# A nanobody against a bacterial DUF427 protein

Our starting design is a nanobody with no confidently predicted position on its target, a bacterial DUF427 domain-containing protein.

Target: MTLELDVSEVSMSSGQSQDVPTEVSHKRVRAYLRGGLVADTRRPVLVWEHQHYPTYYLPAEDVLARLEPTGATRRSGRLGDGTVYDVRAGEAVAEAAAIGYPESPVPELRGLVRIAWEAMDHWFEEDEPVYVHPRDPHKRVDVLASSRHVVVRIGDVVVADSHRPHILFETGLPPRYYLPITDVRIDLLRPSDHRTQCPYKGTASYWDVVIGDTEHAGIVWSYPVPLPESQKIAGLACFYDERVDITVDGEPQQRPRTPFSPAS

Starting design: QVQLVESGGGLVQPGGSLRLSCAASGFIFLRLIMYWVRQAPGKGPEWLSHMFILDGTTKYTDSVKGRFTISRDNAKNTLYLQMNSLKPDDTAVYYCVAINPNKLDEEYWGQGTQVTVSS

Co-folded model of the target and the binder:
């Protein structure tokens, strides 16, 4: 079912602001569809339609693929009436893959086109691939070597014990403790087919933890080949804080601040 | 093919608790913004809570803040709503809604699950 999306409802979590922050980026941005170059711009615009990460809007003149109107419109209280396009690069077509807001109440959007991220096969910032969404220039990911003592338990079983974590600090998120695999009870780990991607860290692989007959699915992740900005976490194991008990230098760490723990 | 399946609804006494589940299949779960929406008889939809699945960030409407808690299990591609201190006014059909910002924010709705709060 396809319904009109009101972007302002998504943004209401930030205190009812009607502002849509925008920022001209200095990065060259390219998008590809089945080997065809769809867009190539040195004037992309970062647009925060919600508080968590931006999207790219590209000058229409820098879209090299054909933008074919579908006849569909998309209405947004904050962005205005959007015209939806198919994106055609040679024989390749991404249906309903782009949108423009020529009369937007946000003046910076006029003359720009947003291309659906997942409609393209590849996106680049400069010559580096970027996954999931644009890098936010205001988001910081610090990976710092540490000598703090980190112990991870599931129930009364110690599943990891390390004096040499790498602690990952990410803007707006609690710290994550990445532990050398030699400090983890590897005998309890079973690989999972589950995978996730992050534009700052790369692709995560997951493991289950098995204790006796009990399986804790997908509770451990690792980035075997992280993106360069996160390279220090390569091959290190991280446990879901929400599902384990962590002590740091003997001090118990709180699970997520919401007190709810699912019964099943 | 994408699918959202809600479960966990039912009849509960005032002051009671209920936990709703929403299983998502065919989606890249971490890319979703997921919502709980309810619709009481004769009323328009009320958007109660949402979560950005990637980082777990949440928001609640004032009518449920402090009583309802949204959570997820990324390994099971499942969203939850823990509802405590239920009132007769919470009687509604509860829907799970998924939005993928990377697909031009199209909305996908489940079929809903009935929650009835009655003595």
């Amino acid at each position: 079912m396809t319904l009109e999306l009101d972007v302002s409802e998504v943004s209401m979590s930030s205190g009812q602001s009607q502002d849509v922050p925008t920022e001209v980026s200095h990065k060259r941005v390219r998008a590809y569809l089945r080997g065809g170059l769809v867009a190539d711009t040195r004037r992309p615009v970062l647009v925060w339609e919600h508080q968590h990460y931006p999207t790219y809007y590209l000058p229409a003149e820098d879209v090299l693929a054909r933008l074919e109107p579908t006849g569909a419109t998309r209405r947004s209280g904050r962005l205005g009436d959007g015209t939806v396009y198919d994106v055609r690069a040679g024989e390749a077509v991404a249906e309903a893959a782009a949108i423009g807001y020529p009369e937007s109440p946000v003046p910076e959007l006029r003359g720009l086109v947003r291309i659906a991220w997942e409609a393209m096969d590849h996106w680049f910032e400069e010559d580096e691939p970027v996954y999931v969404h644009p890098r936010d220039p205001h988001k910081r990911v610090d990976v710092l070597a540490s000598s703090r003592h980190v112990v991870v338990r599931i129930g009364d079983v110690v599943v990891a014990d390390s004096h040499r974590p790498h602690i990952l600090f990410e803007t707006g998120l609690p710290p994550r403790y990445y532990l050398p695999i030699t400090d983890v009870r590897i005998d309890l780990l079973r690989p999972s087919d589950h995978r996730t991607q992050c534009p700052y860290k790369g692709t995560a692989s997951y493991w289950d933890v098995v204790i006796g007959d009990t399986e804790h699915a997908g509770i451990v992740w690792s980035y075997p080949v992280p993106l360069p900005e996160s390279q220090k976490i390569a091959g290190l194991a991280c446990f879901y804080d929400e599902r384990v008990d962590i002590t740091v230098d003997g001090e118990p760490q709180q699970r997520p601040r919401t007190p709810f723990s699912p019964a099943s | 093919q994408v699918q959202l399946v809600e479960s966990g609804g039912g009849l509960v006494q005032p002051g009671g608790s209920l936990r709703l589940s929403c299983a998502a299949s065919g989606f890249i779960f971490l890319r979703l913004i997921m919502y709980w929406v309810r619709q009481a008889p004769g009323k328009g939809p009320e958007w109660l809570s949402h979560m950005f699945i990637l980082d777990g960030t949440t928001k609640y409407t004032d009518s449920v803040k402090g009583r309802f808690t949204i959570s997820r299990d990324n390994a099971k591609n499942t969203l939850y709503l823990q509802m405590n201190s239920l009132k007769p006014d919470d009687t509604a059909v509860y829907y799970c809604v998924a939005i993928n910002p990377n697909k031009l924010d199209e909305e996908y709705w489940g079929q809903g699950t009935q929650v009835t709060v009655s003595s």

Nothing here is measured in a laboratory: structures and outcomes alike are computed. Numbering is sequential along each chain, without an antibody scheme. Every replacement is in the binder, and each candidate is built on the current lead, the best design so far.

## CDR3 and its neighbouring loops

Is p.Leu30Trp/p.Thr57Pro/p.Asp105Leu predicted to improve on the start? It alters one residue in each binding loop, CDR1 to CDR3, none with an established contact.

Result: No, a step backward. This candidate also lacks a reliable pose, so contacts cannot tell us why. We keep the start.

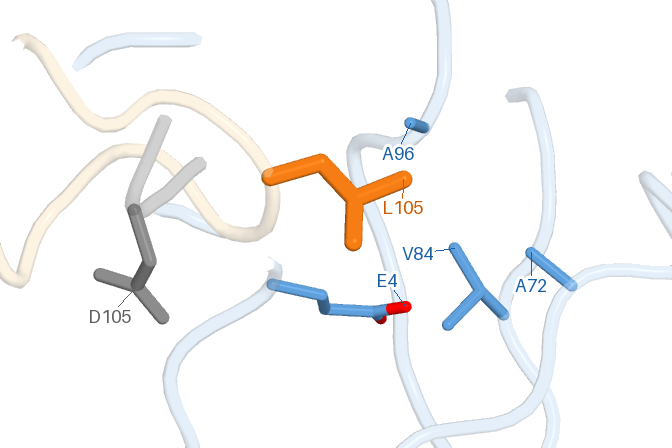
p.Asp105Leu near target Glu4, Val84 and Ala96, with the old binder laid onto the new pose (old side chain gray, new orange, target residues blue). These views use one predicted model apiece and draw its polar contacts as dashes; only those that persist from model to model count as bonds in the text.

Does p.Lys103Arg/p.Leu104Ile help or hurt predicted binding? These CDR3 neighbours likewise have no known partners.

Result: It helps, and becomes the current lead. A pose emerges, with Arg103 against target Glu118 and Ile104 against target Val84, Ala97, Ile99 and Ala116. Branched isoleucine may suit that hydrophobic patch, though we cannot separate the two replacements.

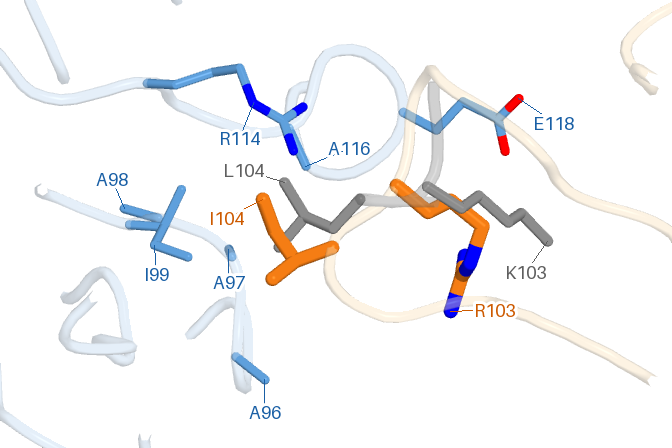
p.Lys103Arg/p.Leu104Ile among target Ala97, Ile99, Ala116 and Glu118.

How does p.Phe52Ala/p.Asn102Gly compare with the current lead? Phe52 in CDR2 rests on target His52 and Tyr53. Asn102 in CDR3 hydrogen-bonds to target Tyr53 and the Val132 backbone, and both packs and pairs backbones with target Trp117 and Glu118.

Result: It probably outperforms the lead, and we carry both forward. Ala52 still touches target His52, while Gly102 keeps only the backbone pairing. The pose shifts, bringing binder Ile33 and His50 onto target His52. Smaller side chains may let the loops settle more closely.

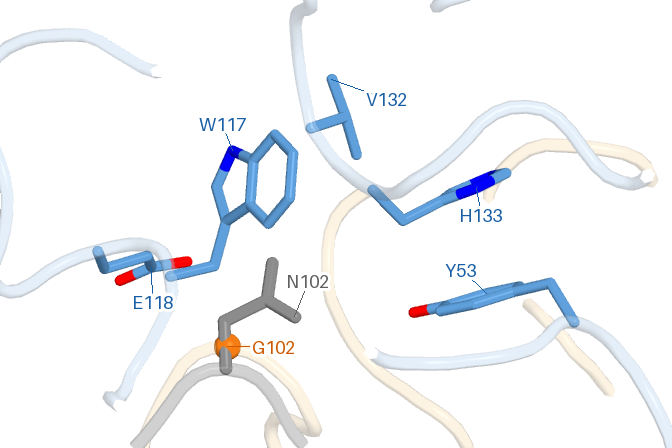
p.Asn102Gly beside target Tyr53, Trp117, Glu118 and Val132.

Is p.Asn100Met/p.Asp105Glu a predicted improvement? In CDR3, Asn100 hydrogen-bonds to target Glu118, and Asp105 forms a salt bridge with Arg74 on a target strand.

Result: No, a large step backward, with no dependable pose. Methionine cannot donate asparagine's hydrogen bond, and glutamate holds its charge farther out. Either could be responsible.

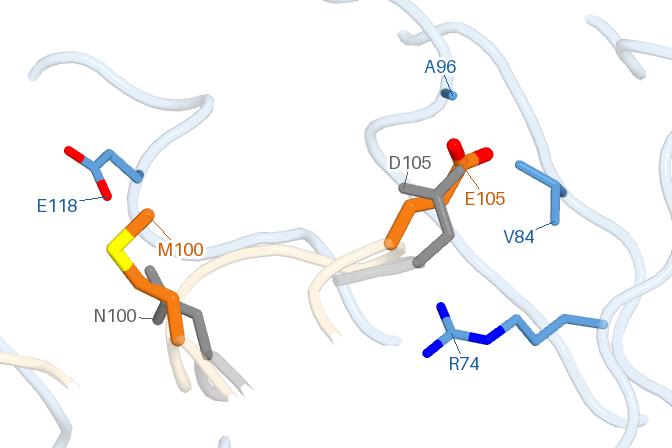
p.Asn100Met/p.Asp105Glu with target Arg74 and Glu118.

Does p.Ile28Thr/p.Arg103Lys help or hurt in the prediction? Ile28 in CDR1 has no consistent target contact, and Arg103 lies against target Glu118.

Result: It helps, giving a new lead. The restored Lys103 stays against target Glu118 and adds a backbone hydrogen bond to target Arg114. Thr28 has no lasting partner, and binder Asp55 leaves target Leu173. The new bond may contribute, but the contacts explain little of the gain.

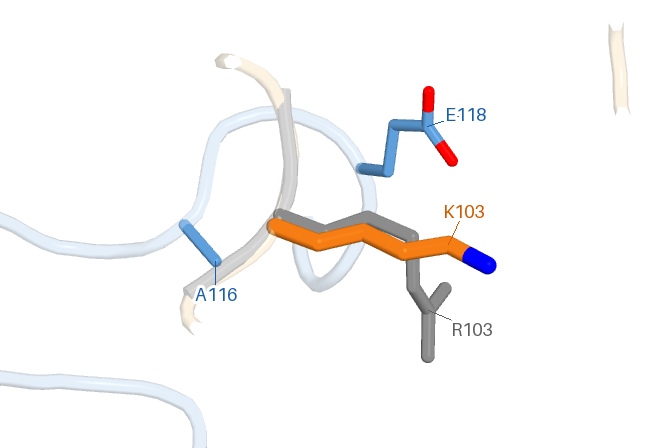
p.Arg103Lys beside target Ala116 and Glu118.

How does p.Ile99Asp/p.Asn100Leu fare against the current lead? In CDR3, Ile99 touches target Val7, and Asn100 bonds to target Glu118.

Result: It probably underperforms by a wide margin, and its placement becomes uncertain. Aspartate brings charge to a hydrophobic contact, while leucine, like methionine earlier, offers no side-chain hydrogen bond. Both are plausible costs.

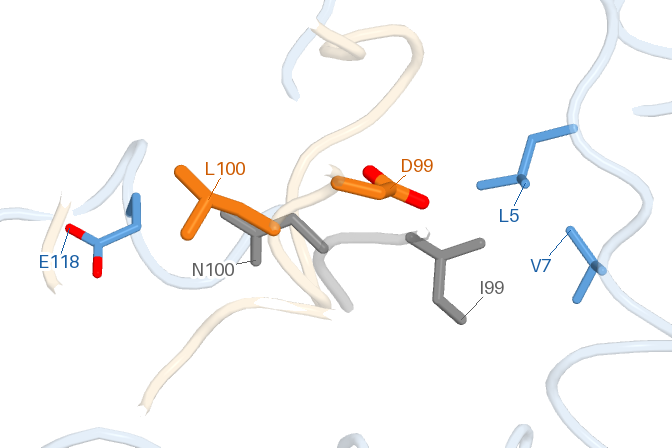
p.Ile99Asp/p.Asn100Leu near target Leu5, Val7 and Glu118.

## CDR1, CDR2 and the surfaces they face

Is p.Met51His/p.Lys59Val expected to beat the current lead? In CDR2, Met51 only grazes target His52, and Lys59 leans on target Gln51.

Result: No, a step backward. Both contacts persist, but the pose moves, and binder framework residues Arg19 and Gln82 lose target Phe260 and Pro259, respectively. The cost may lie in that repositioning, since the local contacts do not explain it.

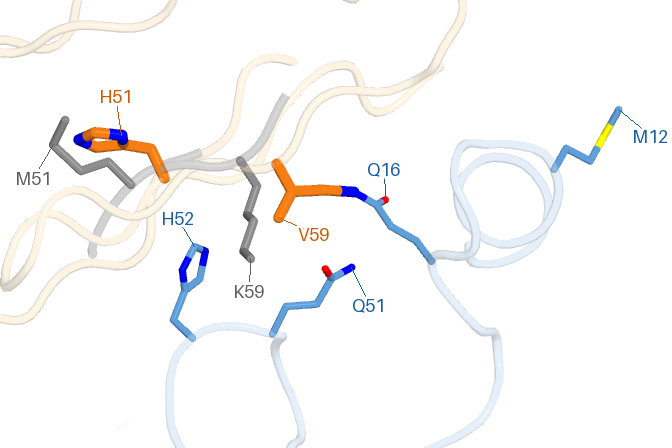
p.Met51His/p.Lys59Val with target Gln51 and His52.

Does p.Arg31Leu/p.Lys103Tyr help or hurt modelled binding? Both old residues touch target Glu118. Arg31 in CDR1 forms a salt bridge with it, and the Lys103 backbone also bonds to target Arg114.

Result: It hurts greatly, leaving no trustworthy pose. Removing both positive charges and leaving a nonpolar residue at 31 probably serves the acidic target Glu118 poorly.

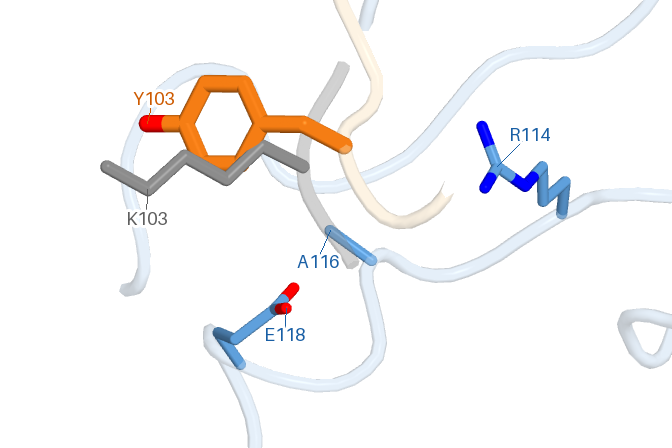
p.Lys103Tyr beside target Arg114, Ala116 and Glu118.

How does p.Ile33Gln/p.Asp55Glu compare? Ile33 in CDR1 packs against the target loop of His50, His52 and Tyr53. Asp55 in CDR2 forms a salt bridge with target Lys139, close to the like-charged target Glu170.

Result: It probably falls far below the lead, with no settled position. Polar glutamine may fit those rings badly, or the longer acid may be misplaced between the target's charges.

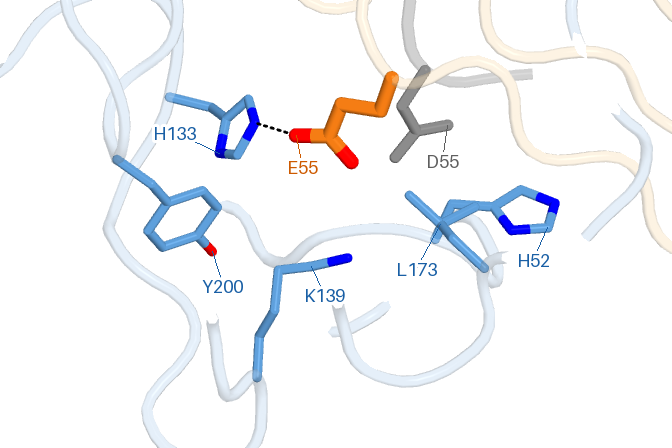
p.Asp55Glu near target His52, Lys139 and Leu173.

Is p.Ile33Thr/p.His50Thr a predicted improvement? Ile33 meets that same target loop, while binder His50 in CDR2 touches target Gln51 and His52 and hydrogen-bonds to the latter.

Result: No, it is far worse, and cannot be placed with confidence. Two short threonines probably leave the loop poorly covered. Both polar replacements for Ile33 fare badly, although neither is tested alone.

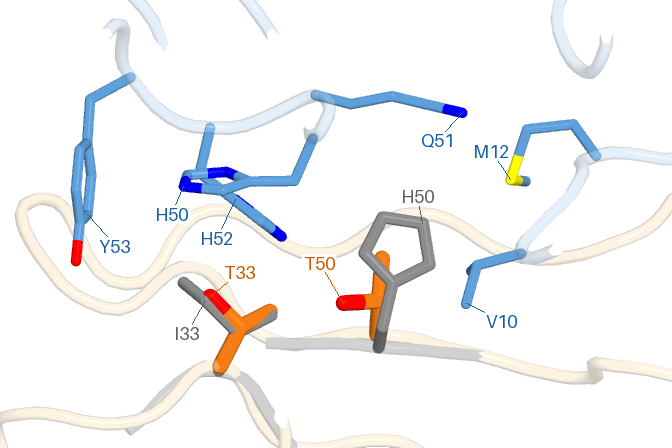
p.Ile33Thr/p.His50Thr by target His50, Gln51, His52 and Tyr53, with the candidate laid onto the earlier pose.

## Across the three loops

Does p.Thr57Tyr/p.Asn100Tyr/p.Glu107Tyr help or hurt predicted binding? Thr57 in CDR2 bonds to target His52 and touches target Leu173. Asn100 bonds to target Glu118. Glu107 in CDR3 lies against target Leu5 and Asp6, bonding to the former's backbone.

Result: It hurts. Tyr100 still bonds to target Glu118, but Tyr57 keeps only target Leu173, and Tyr107 moves to target Val7. The shifted binder gains contacts through Leu30, Tyr35 and Leu54, while loosening others at Arg31, Ile33 and His50. The bulky rings may displace better interactions than they create.

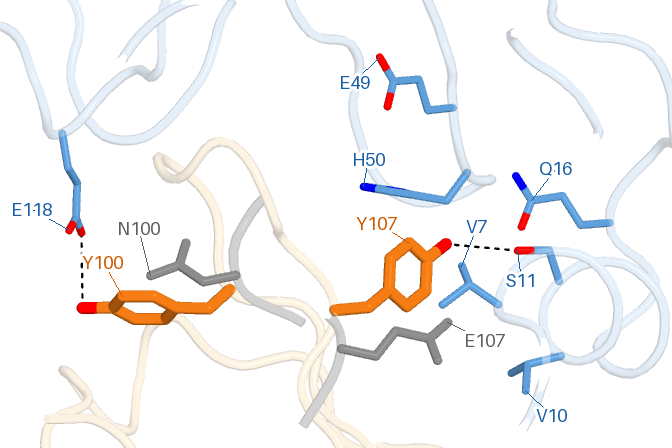
p.Asn100Tyr/p.Glu107Tyr with target Val7, His50 and Glu118.

How does p.Tyr35Gly/p.Glu107Ala measure up? Tyr35 in CDR1 packs against target Val10, and Glu107 holds target Leu5 and Asp6.

Result: It probably underperforms badly, with no reliable pose. Trimming both side chains likely releases the target's N-terminal stretch, and glycine may also destabilize the nanobody.

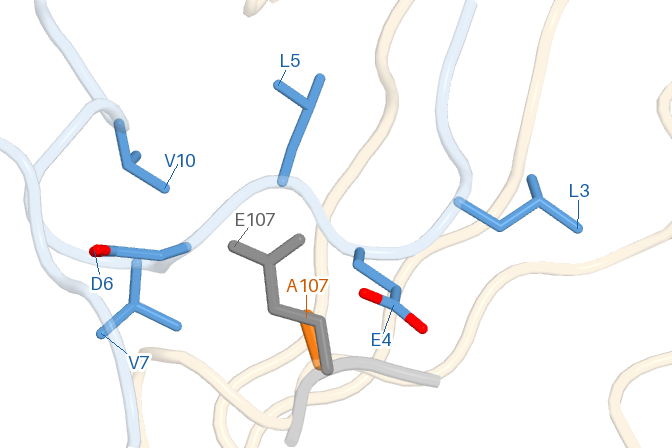
p.Glu107Ala near target Leu5, Asp6 and Val7, with the candidate laid onto the earlier pose.

Is p.Arg31Asn/p.Leu54Arg/p.Thr57Ser predicted to improve on the current lead? Arg31 has its salt bridge with target Glu118, Leu54 in CDR2 touches target Val132, and Thr57 meets target His52 and Leu173.

Result: Yes, an improvement, and all three carry forward. Asn31 hydrogen-bonds to target Glu118, so charge appears dispensable at 31. Arg54 keeps target Val132 and reaches the target Gln197 backbone, and Ser57 retains the bond to target His52. As the pose shifts, binder Asp55 regains target Leu173 and binder Arg19 leaves target Phe260. Arginine's reach may help, but its share is unknown.

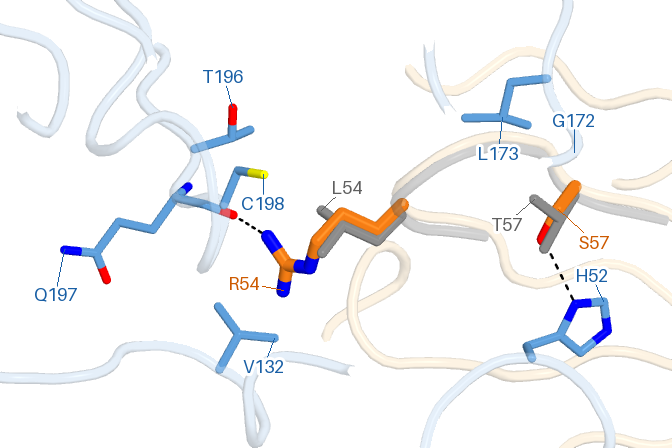
p.Leu54Arg/p.Thr57Ser with target His52, Val132, Leu173 and Gln197.

Does p.Arg54Glu/p.Ile99Leu/p.Ile104Met help or hurt in the model? Arg54 meets target Val132 and Gln197, and binder Ile99 now just brushes target His50. Ile104 covers target Ala97, Ala98, Ile99 and Ala116.

Result: It hurts greatly. Glu54 switches to target His133 and Cys198, while Leu99 changes little. Met104 keeps the patch and adds a backbone bond to target Arg74. In the shifted pose, binder Asp105 gains a salt bridge with target Arg114 but approaches the like-charged target Glu49. Binder Arg72 loses its salt bridge with target Glu242, and Lys103 its bond to target Arg114. Charge reversal at 54 is a plausible but unproven cause.

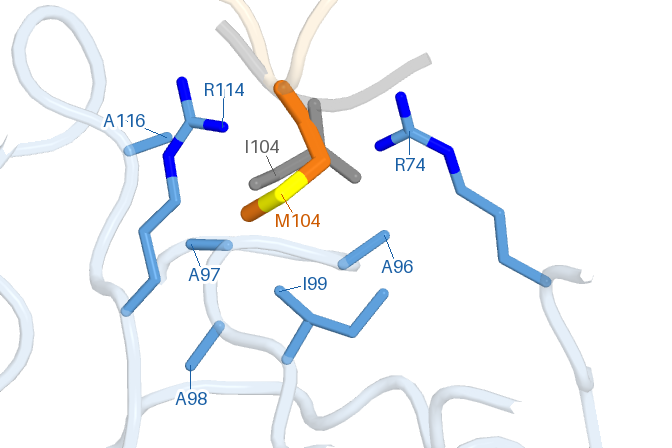
p.Ile104Met among target Arg74, Ala97, Ala98, Ile99 and Ala116.

## What this target wants

The best design carries p.Ile28Thr/p.Arg31Asn/p.Phe52Ala/p.Leu54Arg/p.Thr57Ser/p.Asn102Gly/p.Leu104Ile. It is predicted to be far better than the start, with a confidently modelled interface.

Final design: QVQLVESGGGLVQPGGSLRLSCAASGFTFLNLIMYWVRQAPGKGPEWLSHMAIRDGSTKYTDSVKGRFTISRDNAKNTLYLQMNSLKPDDTAVYYCVAINPGKIDEEYWGQGTQVTVSS

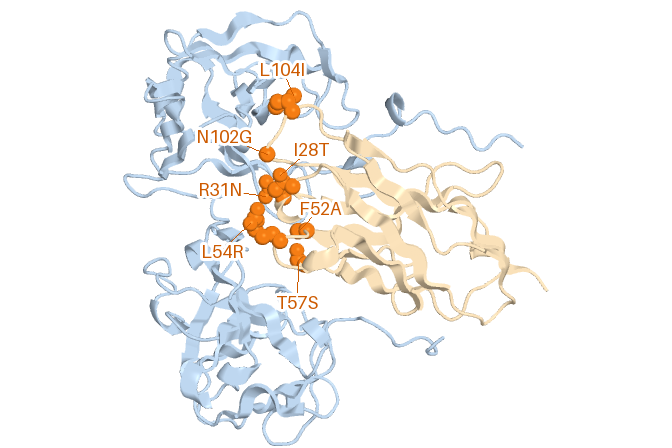
The final complex, with the target pale blue, the binder pale orange and side chains that differ from the start as orange spheres.

Because replacements come in groups, each preference is an inference. The predictions favor surrounding target Glu118 with hydrogen-bond donors at binder positions 31 and 100, glycine at 102 pairing through its backbone, and lysine at 103. Next door, Ile104 covers the target's hydrophobic strand patch, and Asp105 pairs with target Arg74.

Against the target loop from His50 to Tyr53, they favor hydrophobic Ile33 and Pro101, hydrogen-bonding His50, and small Ala52 and Ser57. At the edges, binder Arg54 reaches target Gln197, Asp55 pairs with target Lys139, and Arg72 with target Glu242. Framework Pro45, Trp47 and Trp109 pack against the target's N-terminal stretch.

The predictions disfavor candidates with nonpolar residues at 31 or 100, polar ones at 33, an acid at 54, longer acids at 55 or 105, several added tyrosines, or both Tyr35 and Glu107 trimmed away.